# Mutating a minibinder against an Undibacterium DUF2917 domain-containing protein

Target sequence: MKKINAKDSFILQAGEVISASADIVLKLSIDCGRVWVTQEGDEYDYWLQAGETLVLQPLRHIVIEADGEFSRVDLLPCPMNERTPTSGNPRGQLAAA

Starting binder: SRLLARMLRRAARAGSERLFLEWKRAVLGSPSPLEALRAARDAVMRERDPRLRRRMRSYVHRARVEYADRVEAAQ

This is the structural model for those sequences.
């Protein structure tokens, strides 16, 4: 499992899968490619393309998978006003139970 | 595999850790765990009961974590 921090970047080859965790709230930003992201405790599947972002919660297992093509992702500091539950990425599937 | 989708649904309906672990072992022991996990995602998306779907999705995530950790350990 990788530790991820603000200002980190990752390259994933096509079909590559990584597990990760952060100590602080981060914003995952897709620079190129397309990824499938799942986050512990957040039961939505997220499909993210270039230019899309997702708020990652700290101390949770996160799985990032490159979907059939080379992908690069960046980790950014998350502004305080974007950390609330209502500021999540709307592009993902919303799973209401 | 339709068998794997039924195992996942059964584990989620019962809320059984033992049945979940049995399903996870079958998925991760398959010839292509990545494709089995993607098929499991499709089974989750087809499930109409929101409580069952939520638990199935949580199980799929837990299996994805273990798969990714195994791949990392093999490097």
């Amino acid at each position: 499992m990788k530790k991820i921090n603000a200002k980190d970047s990752f390259i994933l080859q096509a079909g590559e899968v990584i597990s990760a965790s952060a100590d602080i709230v981060l914003k995952l930003s897709i620079d190129c490619g397309r990824v499938w992201v799942t986050q512990e405790g957040d039961e939505y599947d997220y499909w993210l393309q270039a230019g899309e972002t997702l708020v990652l919660q700290p101390l949770r297992h996160i799985v990032i998978e490159a979907d059939g093509e080379f992908s690069r992702v960046d980790l950014l500091p998350c502004p305080m006003n974007e950390r609330t539950p209502t500021s999540g990425n709307p592009r993902g599937q919303l799973a209401a139970a | 595999s339709r068998l794997l989708a039924r195992m996942l649904r059964r584990a989620a309906r019962a809320g059984s850790e033992r049945l979940f672990l049995e399903w996870k072992r079958a998925v991760l022991g398959s010839p292509s765990p990545l494709e089995a996990l993607r098929a499991a995602r499709d089974a989750v998306m087809r499930e109409r009961d929101p409580r069952l779907r939520r638990r199935m999705r949580s199980y799929v995530h837990r299996a994805r974590v273990e798969y990714a950790d195994r791949v990392e350990a093999a490097q």

All structures and binding effects described here were predicted by computation, and none was measured.

## Variant 1: Arg41Val/Arg64Leu

In the starting binder, the initial reference, Arg41 on helix 3 lay against target Trp36 and Trp47. Binder Arg64 on helix 4 contacted and hydrogen-bonded to target Trp36, Thr38 and Val63, and formed a salt bridge with Glu65. Note: Arg41Val/Arg64Leu was expected to weaken the complex greatly, and was dropped. No reliable binding pose emerged. Short hydrocarbon side chains probably could not replace arginine's reach and polar bonds, though neither mutation was isolated.

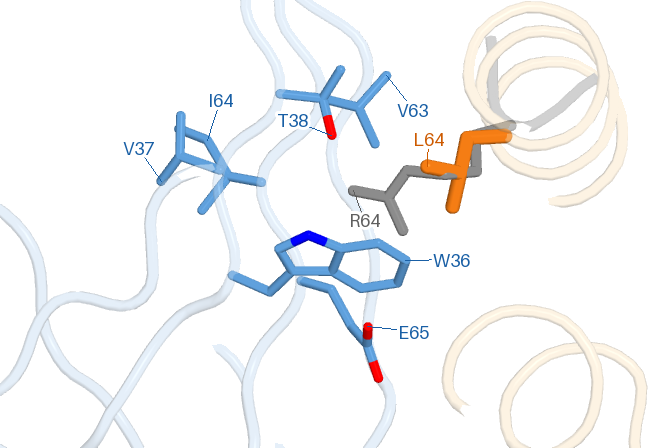
Arg64Leu near target Trp36, Thr38, Val63 and Glu65, with the old side chain gray, the new one orange and target residues blue. Only one of the repeated predictions is pictured each time, with dashes for its possible hydrogen bonds; the text follows the consensus of the predictions, so the two can differ.

## Variant 2: Leu3Arg/Met45Gln

Neither binder Leu3 (helix 1) nor Met45 (helix 3) touched the target consistently. Leu3Arg/Met45Gln was likely an improvement, and became the reference. Arg3 made no lasting contact, while Gln45 grazed target Trp47. Binder Leu34 and His61 gained contacts with target Gly15 and Ile62, respectively, suggesting an indirect benefit that could not be assigned to either mutation.

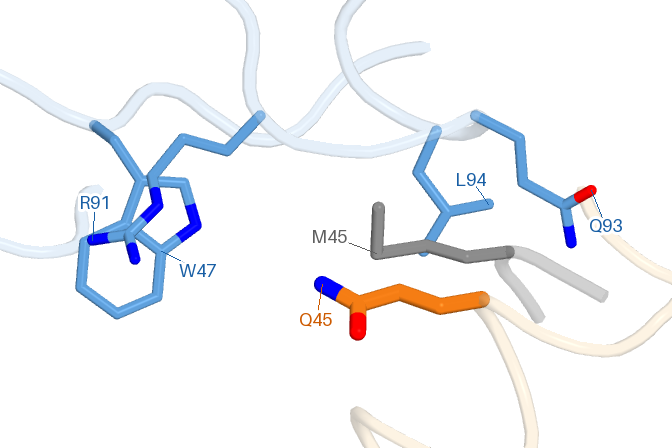
Met45Gln with target Trp47, Arg91, Gln93 and Leu94.

## Variant 3: Glu47Ile/Tyr67His

Binder Glu47, in a loop, had no regular target partner, while Tyr67 on helix 4 rested on target Val17. Checked in silico, Glu47Ile/Tyr67His looked like an upgrade, and was carried forward. Ile47 also lacked a partner, and His67 only brushed target Val17. Binder Leu34 reached target Glu65 and binder Val60 reached target Trp36, while Arg64 lost its hydrogen bond to the target Val63 backbone. These shifts did not clearly explain the gain.

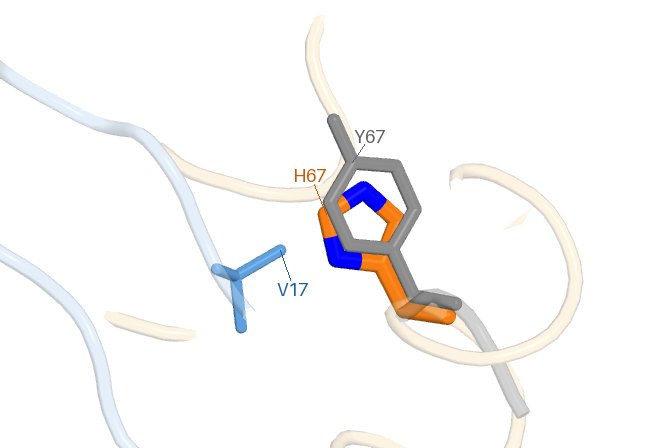
Tyr67His beside target Val17.

## Variant 4: Leu34Phe/Leu37Val

On binder helix 3, Leu34 contacted target Gly15 and Glu65, and Leu37 skimmed target Trp36. Swapping in Leu34Phe/Leu37Val was predicted to leave a much weaker binder, so the reference stood. The variant could not be placed confidently on the target. Crowding by phenylalanine or valine's poorer fit to a helix may have contributed.

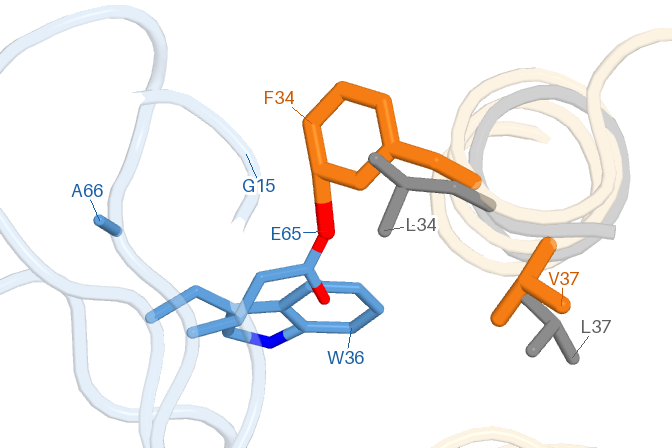
Leu34Phe/Leu37Val with target Gly15, Trp36, Glu65 and Ala66.

## Variant 5: Arg54Thr

Binder Arg54 on helix 4 leaned against target Glu43. In mutant Arg54Thr, predicted target binding was about preserved, and the reference was kept. The shorter threonine scarcely reached target Glu43, suggesting that this contact contributed little.

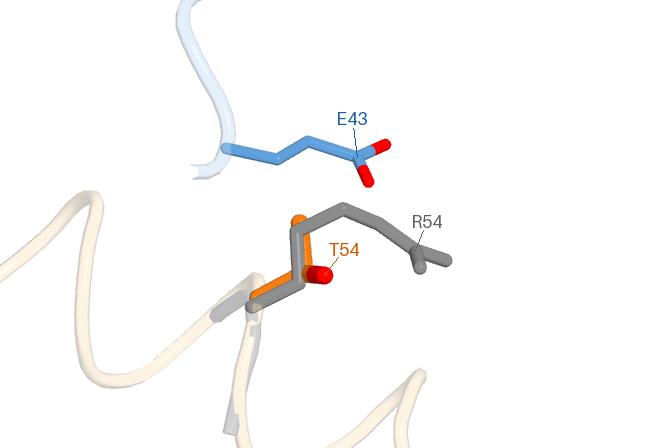
Arg54Thr beside target Glu43.

## Variant 6: Arg41Phe/Asp69Ile

Binder Arg41 spanned target Trp36 and Trp47, while Asp69 on helix 4 hydrogen-bonded to target Ser19 and the Met1 backbone. The Arg41Phe/Asp69Ile variant was modelled as a far weaker binder than the reference, and was discarded. Phe41 met target Trp36 and Asp45 but lost Trp47, and Ile69 kept neither hydrogen bond. Binder Glu72 gained bonds to target Ser19, apparently too little compensation. Either mutation could have caused the decline.

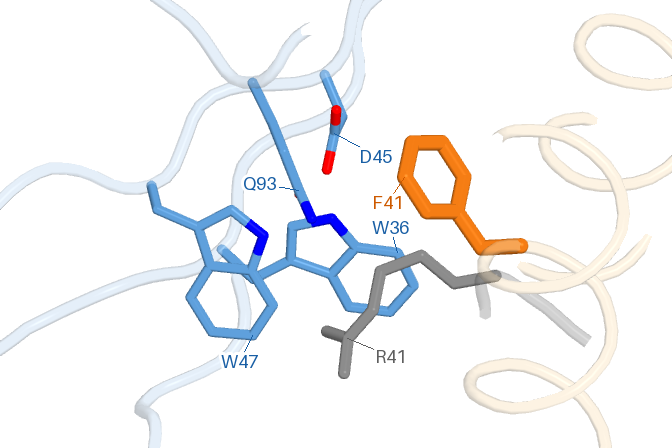
Arg41Phe with target Trp36, Asp45, Trp47 and Gln93.

## Variant 7: Arg41Tyr

Binder Arg41, against target Trp36 and Trp47, was next changed alone. Note: Arg41Tyr was expected to weaken the complex severely, and was not kept. Tyr41 contacted target Trp36, Thr38 and Asp45 but not Trp47. Among other shifts, binder Arg57 lost its salt bridge to target Asp45. The tryptophan pair seemed to prefer arginine, whose flat, positively charged tip can interact favorably with aromatic rings.

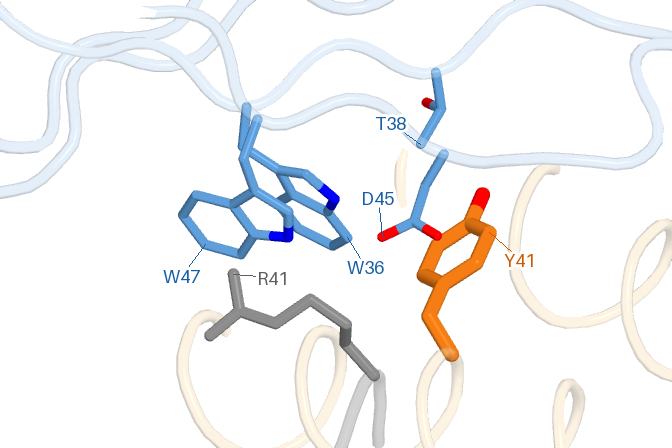
Arg41Tyr with target Trp36, Thr38, Asp45 and Trp47.

## Variant 8: Arg41Glu/Val65Thr

Binder Arg41 touched the same target tryptophans, and Val65 on helix 4 sat in the interface by target His61 and Val63. Arg41Glu/Val65Thr was likely a major setback, leaving the reference unchanged. No dependable pose was found. Glutamate reversed the charge facing an acidic target surface, plausibly causing repulsion, although threonine's added polarity may also have hurt.

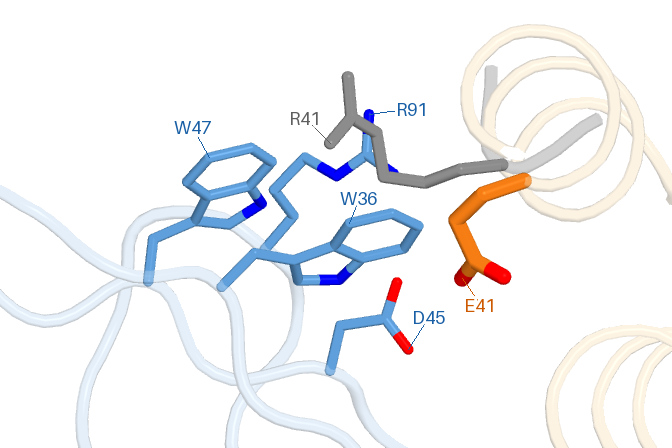
Arg41Glu with target Trp36, Asp45, Trp47 and Arg91.

## Variant 9: Arg64Ile

Binder Arg64 lay across target Trp36, Thr38 and Val63, bonding to the Trp36 backbone, Thr38 and Glu65. Checked in silico, Arg64Ile looked like a steep downgrade, and was set aside. Its placement on the target was uncertain. Like leucine earlier, isoleucine probably lacked the reach and polar tip suited to these target strands.

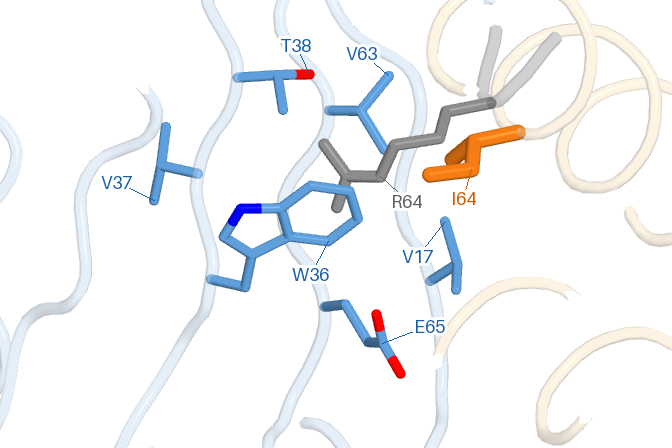
Arg64Ile with target Val17, Trp36, Thr38, Val63 and Glu65.

## Variant 10: Arg64Tyr

Binder Arg64 still contacted target Trp36, Thr38 and Val63 and paired with Glu65. Swapping in Arg64Tyr was predicted to give a much stronger binder, which became the reference. Tyr64 nestled against target Val17, Trp36, Val63 and Glu65, hydrogen-bonding to the last. Binder Arg41 gained a salt bridge to target Glu65, Arg38 bonded to the target Gly15 backbone, and Leu34 shifted onto target Val17. The ring plausibly covered the hydrophobic patch while its hydroxyl offered a polar bond unavailable to leucine or isoleucine.

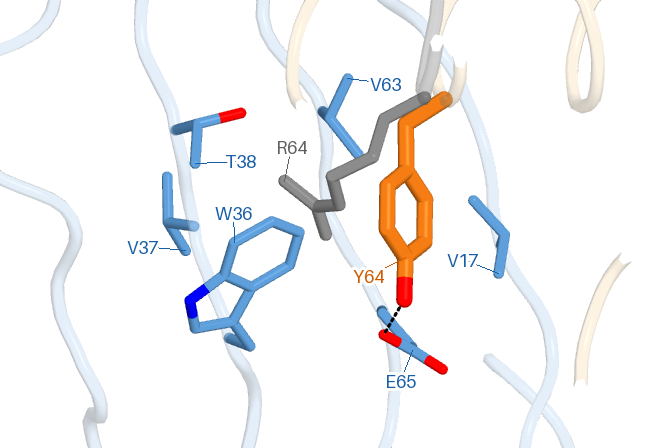
Arg64Tyr with target Val17, Trp36, Thr38, Val63 and Glu65.

## Variant 11: Asp69Phe/Glu72Tyr

On binder helix 4, Asp69 and Glu72 both hydrogen-bonded to the target Met1 backbone, and Asp69 also to target Ser19. In mutant Asp69Phe/Glu72Tyr, computed target binding was diminished, so the pair was dropped. Phe69 rested on target Met1, which Tyr72 only grazed, and binder Ala68 lost contact with target Val17. Aromatic bulk apparently did not make up for the missing hydrogen bonds.

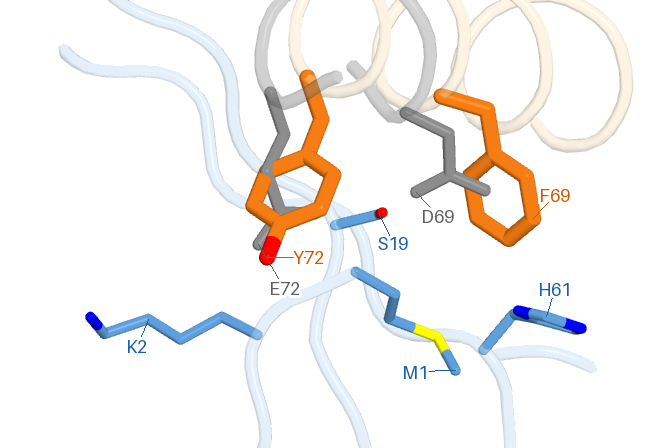
Asp69Phe/Glu72Tyr with target Met1, Lys2, Ser19 and His61.

## Variant 12: Arg38Lys/Val60Ile

Binder Arg38 on helix 3 hydrogen-bonded to the target Gly15 backbone and formed a salt bridge with Glu65. Binder Val60 on helix 4 brushed target Trp36. The Arg38Lys/Val60Ile variant was predicted to bind far more weakly than the reference, which stayed. Lys38 made only faint contact with target Glu65 and Asp67, Ile60 still brushed target Trp36, and binder Arg57 stopped lying against target Glu43 and Tyr44. Charge alone may not have sufficed at position 38, though Val60Ile could have contributed.

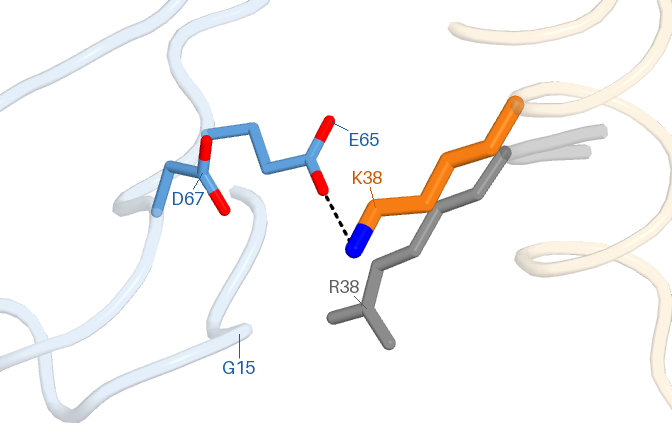
Arg38Lys with target Gly15, Glu65 and Asp67.

## Variant 13: Arg57Gln/Val60Trp

Binder Arg57 on helix 4 hydrogen-bonded to a target loop's backbone at Asp42 and Glu43 and lay along Glu43 and Tyr44. Binder Val60 lightly touched target Trp36. Note: Arg57Gln/Val60Trp was expected to weaken the complex sharply, and was not adopted. No trustworthy pose resulted. Glutamine may have held the acidic loop poorly, or tryptophan may have crowded the interface.

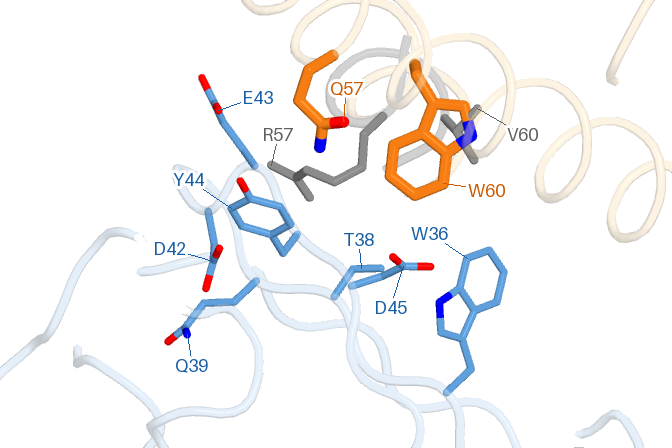
Arg57Gln/Val60Trp with target Trp36, Asp42, Glu43, Tyr44 and Asp45.

## Variant 14: Arg3Val

Binder Arg3 on helix 1 had no persistent target contact. Arg3Val was likely a wash, and the reference kept arginine. Valine found no partner either, consistent with a tolerant position outside the interface.

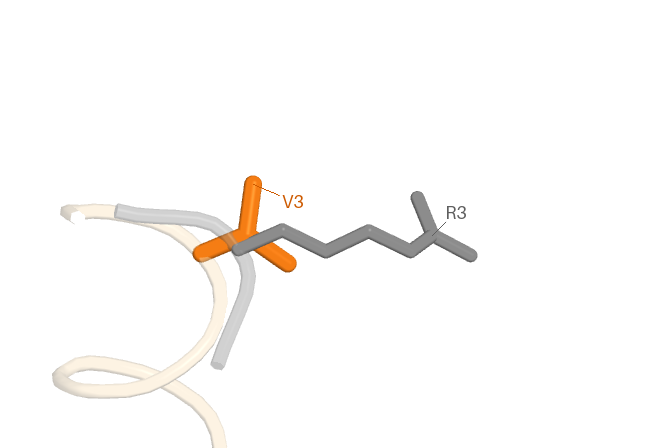
Arg3Val, with no target residue near enough to draw.

## Variant 15: Arg38Leu

Binder Arg38 linked target Gly15 and Glu65. Checked in silico, Arg38Leu looked like a severe downgrade, and was discarded. The modelled complex had no reliable arrangement. Leucine's side chain could supply neither the hydrogen bond nor the salt bridge; together with the lysine variant, this suggested a need for arginine's long reach and branched, hydrogen-donating tip.

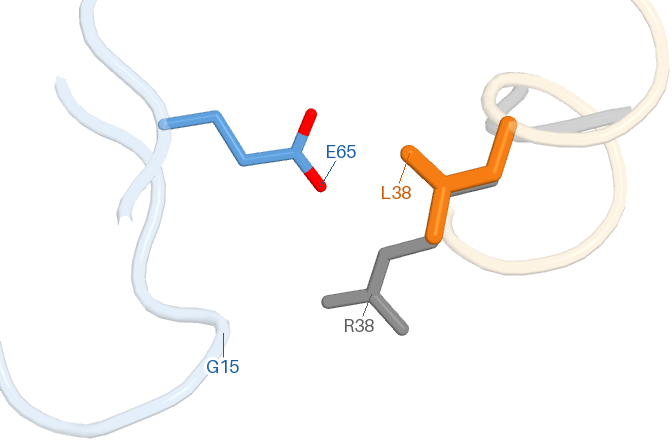
Arg38Leu laid onto the earlier design's pose, with target Gly15 and Glu65.

## Variant 16: Leu34Phe/Arg41Lys

Binder Leu34 now touched target Val17, while Arg41 engaged target Trp36, Trp47 and Glu65. Swapping in Leu34Phe/Arg41Lys was predicted to leave a far weaker binder, so the reference held. No convincing pose emerged. Lysine kept the charge but lacked arginine's flat tip, a possible cause. However, Leu34Phe had already appeared in another unfavorable pair, so responsibility remained unclear.

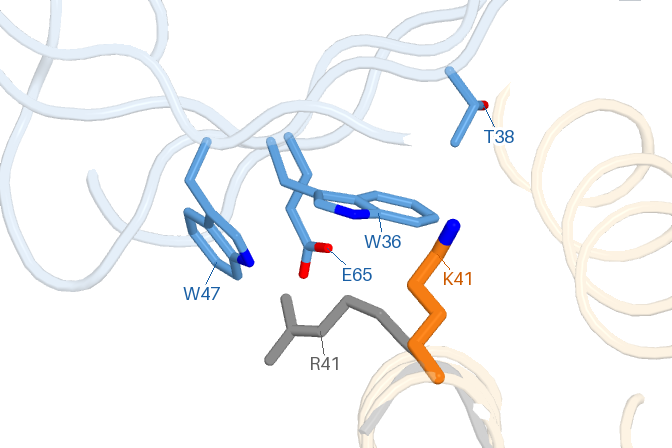
Arg41Lys laid onto the earlier design's pose, with target Trp36, Thr38, Trp47 and Glu65.

## Variant 17: His61Tyr

Binder His61 on helix 4 sat against target Thr38, Gln39, Glu40 and His61, hydrogen-bonding to Thr38 and the backbone of the target histidine. In mutant His61Tyr, predicted target binding was greatly diminished, and histidine was retained. The variant could not be positioned reliably. Tyrosine was perhaps too long for this site and unable to reproduce the smaller ring's hydrogen bonds.

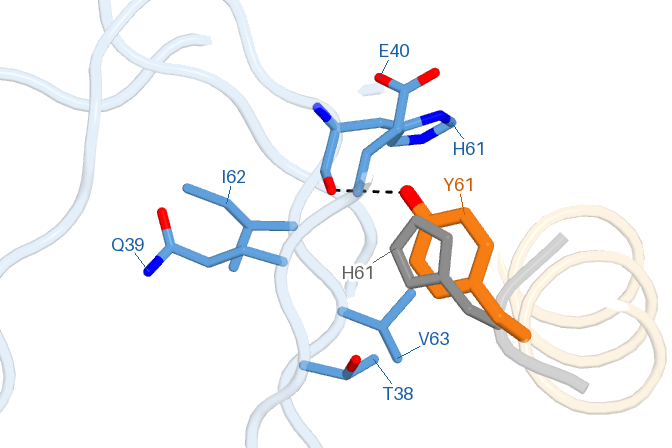
Binder His61Tyr with target Thr38, Gln39, Glu40 and His61.

## Final design and lessons

Variant 10 was the best overall, carrying Leu3Arg/Met45Gln/Glu47Ile/Arg64Tyr/Tyr67His. It was predicted to bind far better than the start, with a confidently modelled interface.

Final binder: SRRLARMLRRAARAGSERLFLEWKRAVLGSPSPLEALRAARDAVQRIRDPRLRRRMRSYVHRAYVEHADRVEAAQ

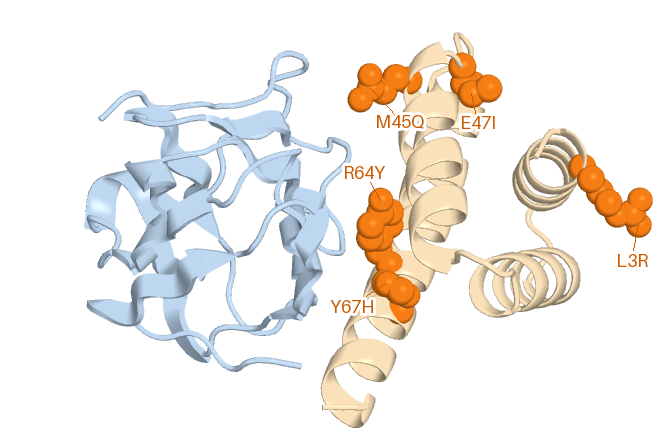
The final complex, with the target pale blue, the binder pale orange and side chains that differ from the start as orange spheres.

The predictions favored a binder presenting helices 3 and 4 to the target strands around Trp36 and Glu65. The clearest gain came from tyrosine at binder position 64, combining an aromatic surface with a hydrogen bond to target Glu65. Around it, they favored arginine at 38 for target Gly15 and Glu65, arginine at 41 for the target tryptophans and Glu65, and histidine at 61 for target Thr38.

Evidence from paired mutations, and therefore less certain, supported keeping binder Arg57 against the acidic loop, modest hydrophobic residues at 34 and 65, and hydrogen-bond acceptors at 69 and 72. Binder positions 3 and 54 tolerated the mutations tried. The predictions argued against aliphatic residues at 64, replacing the arginines at 38 or 41, enlarging the ring at 61, and trading the polar bonds near the target's N-terminus for hydrophobic bulk.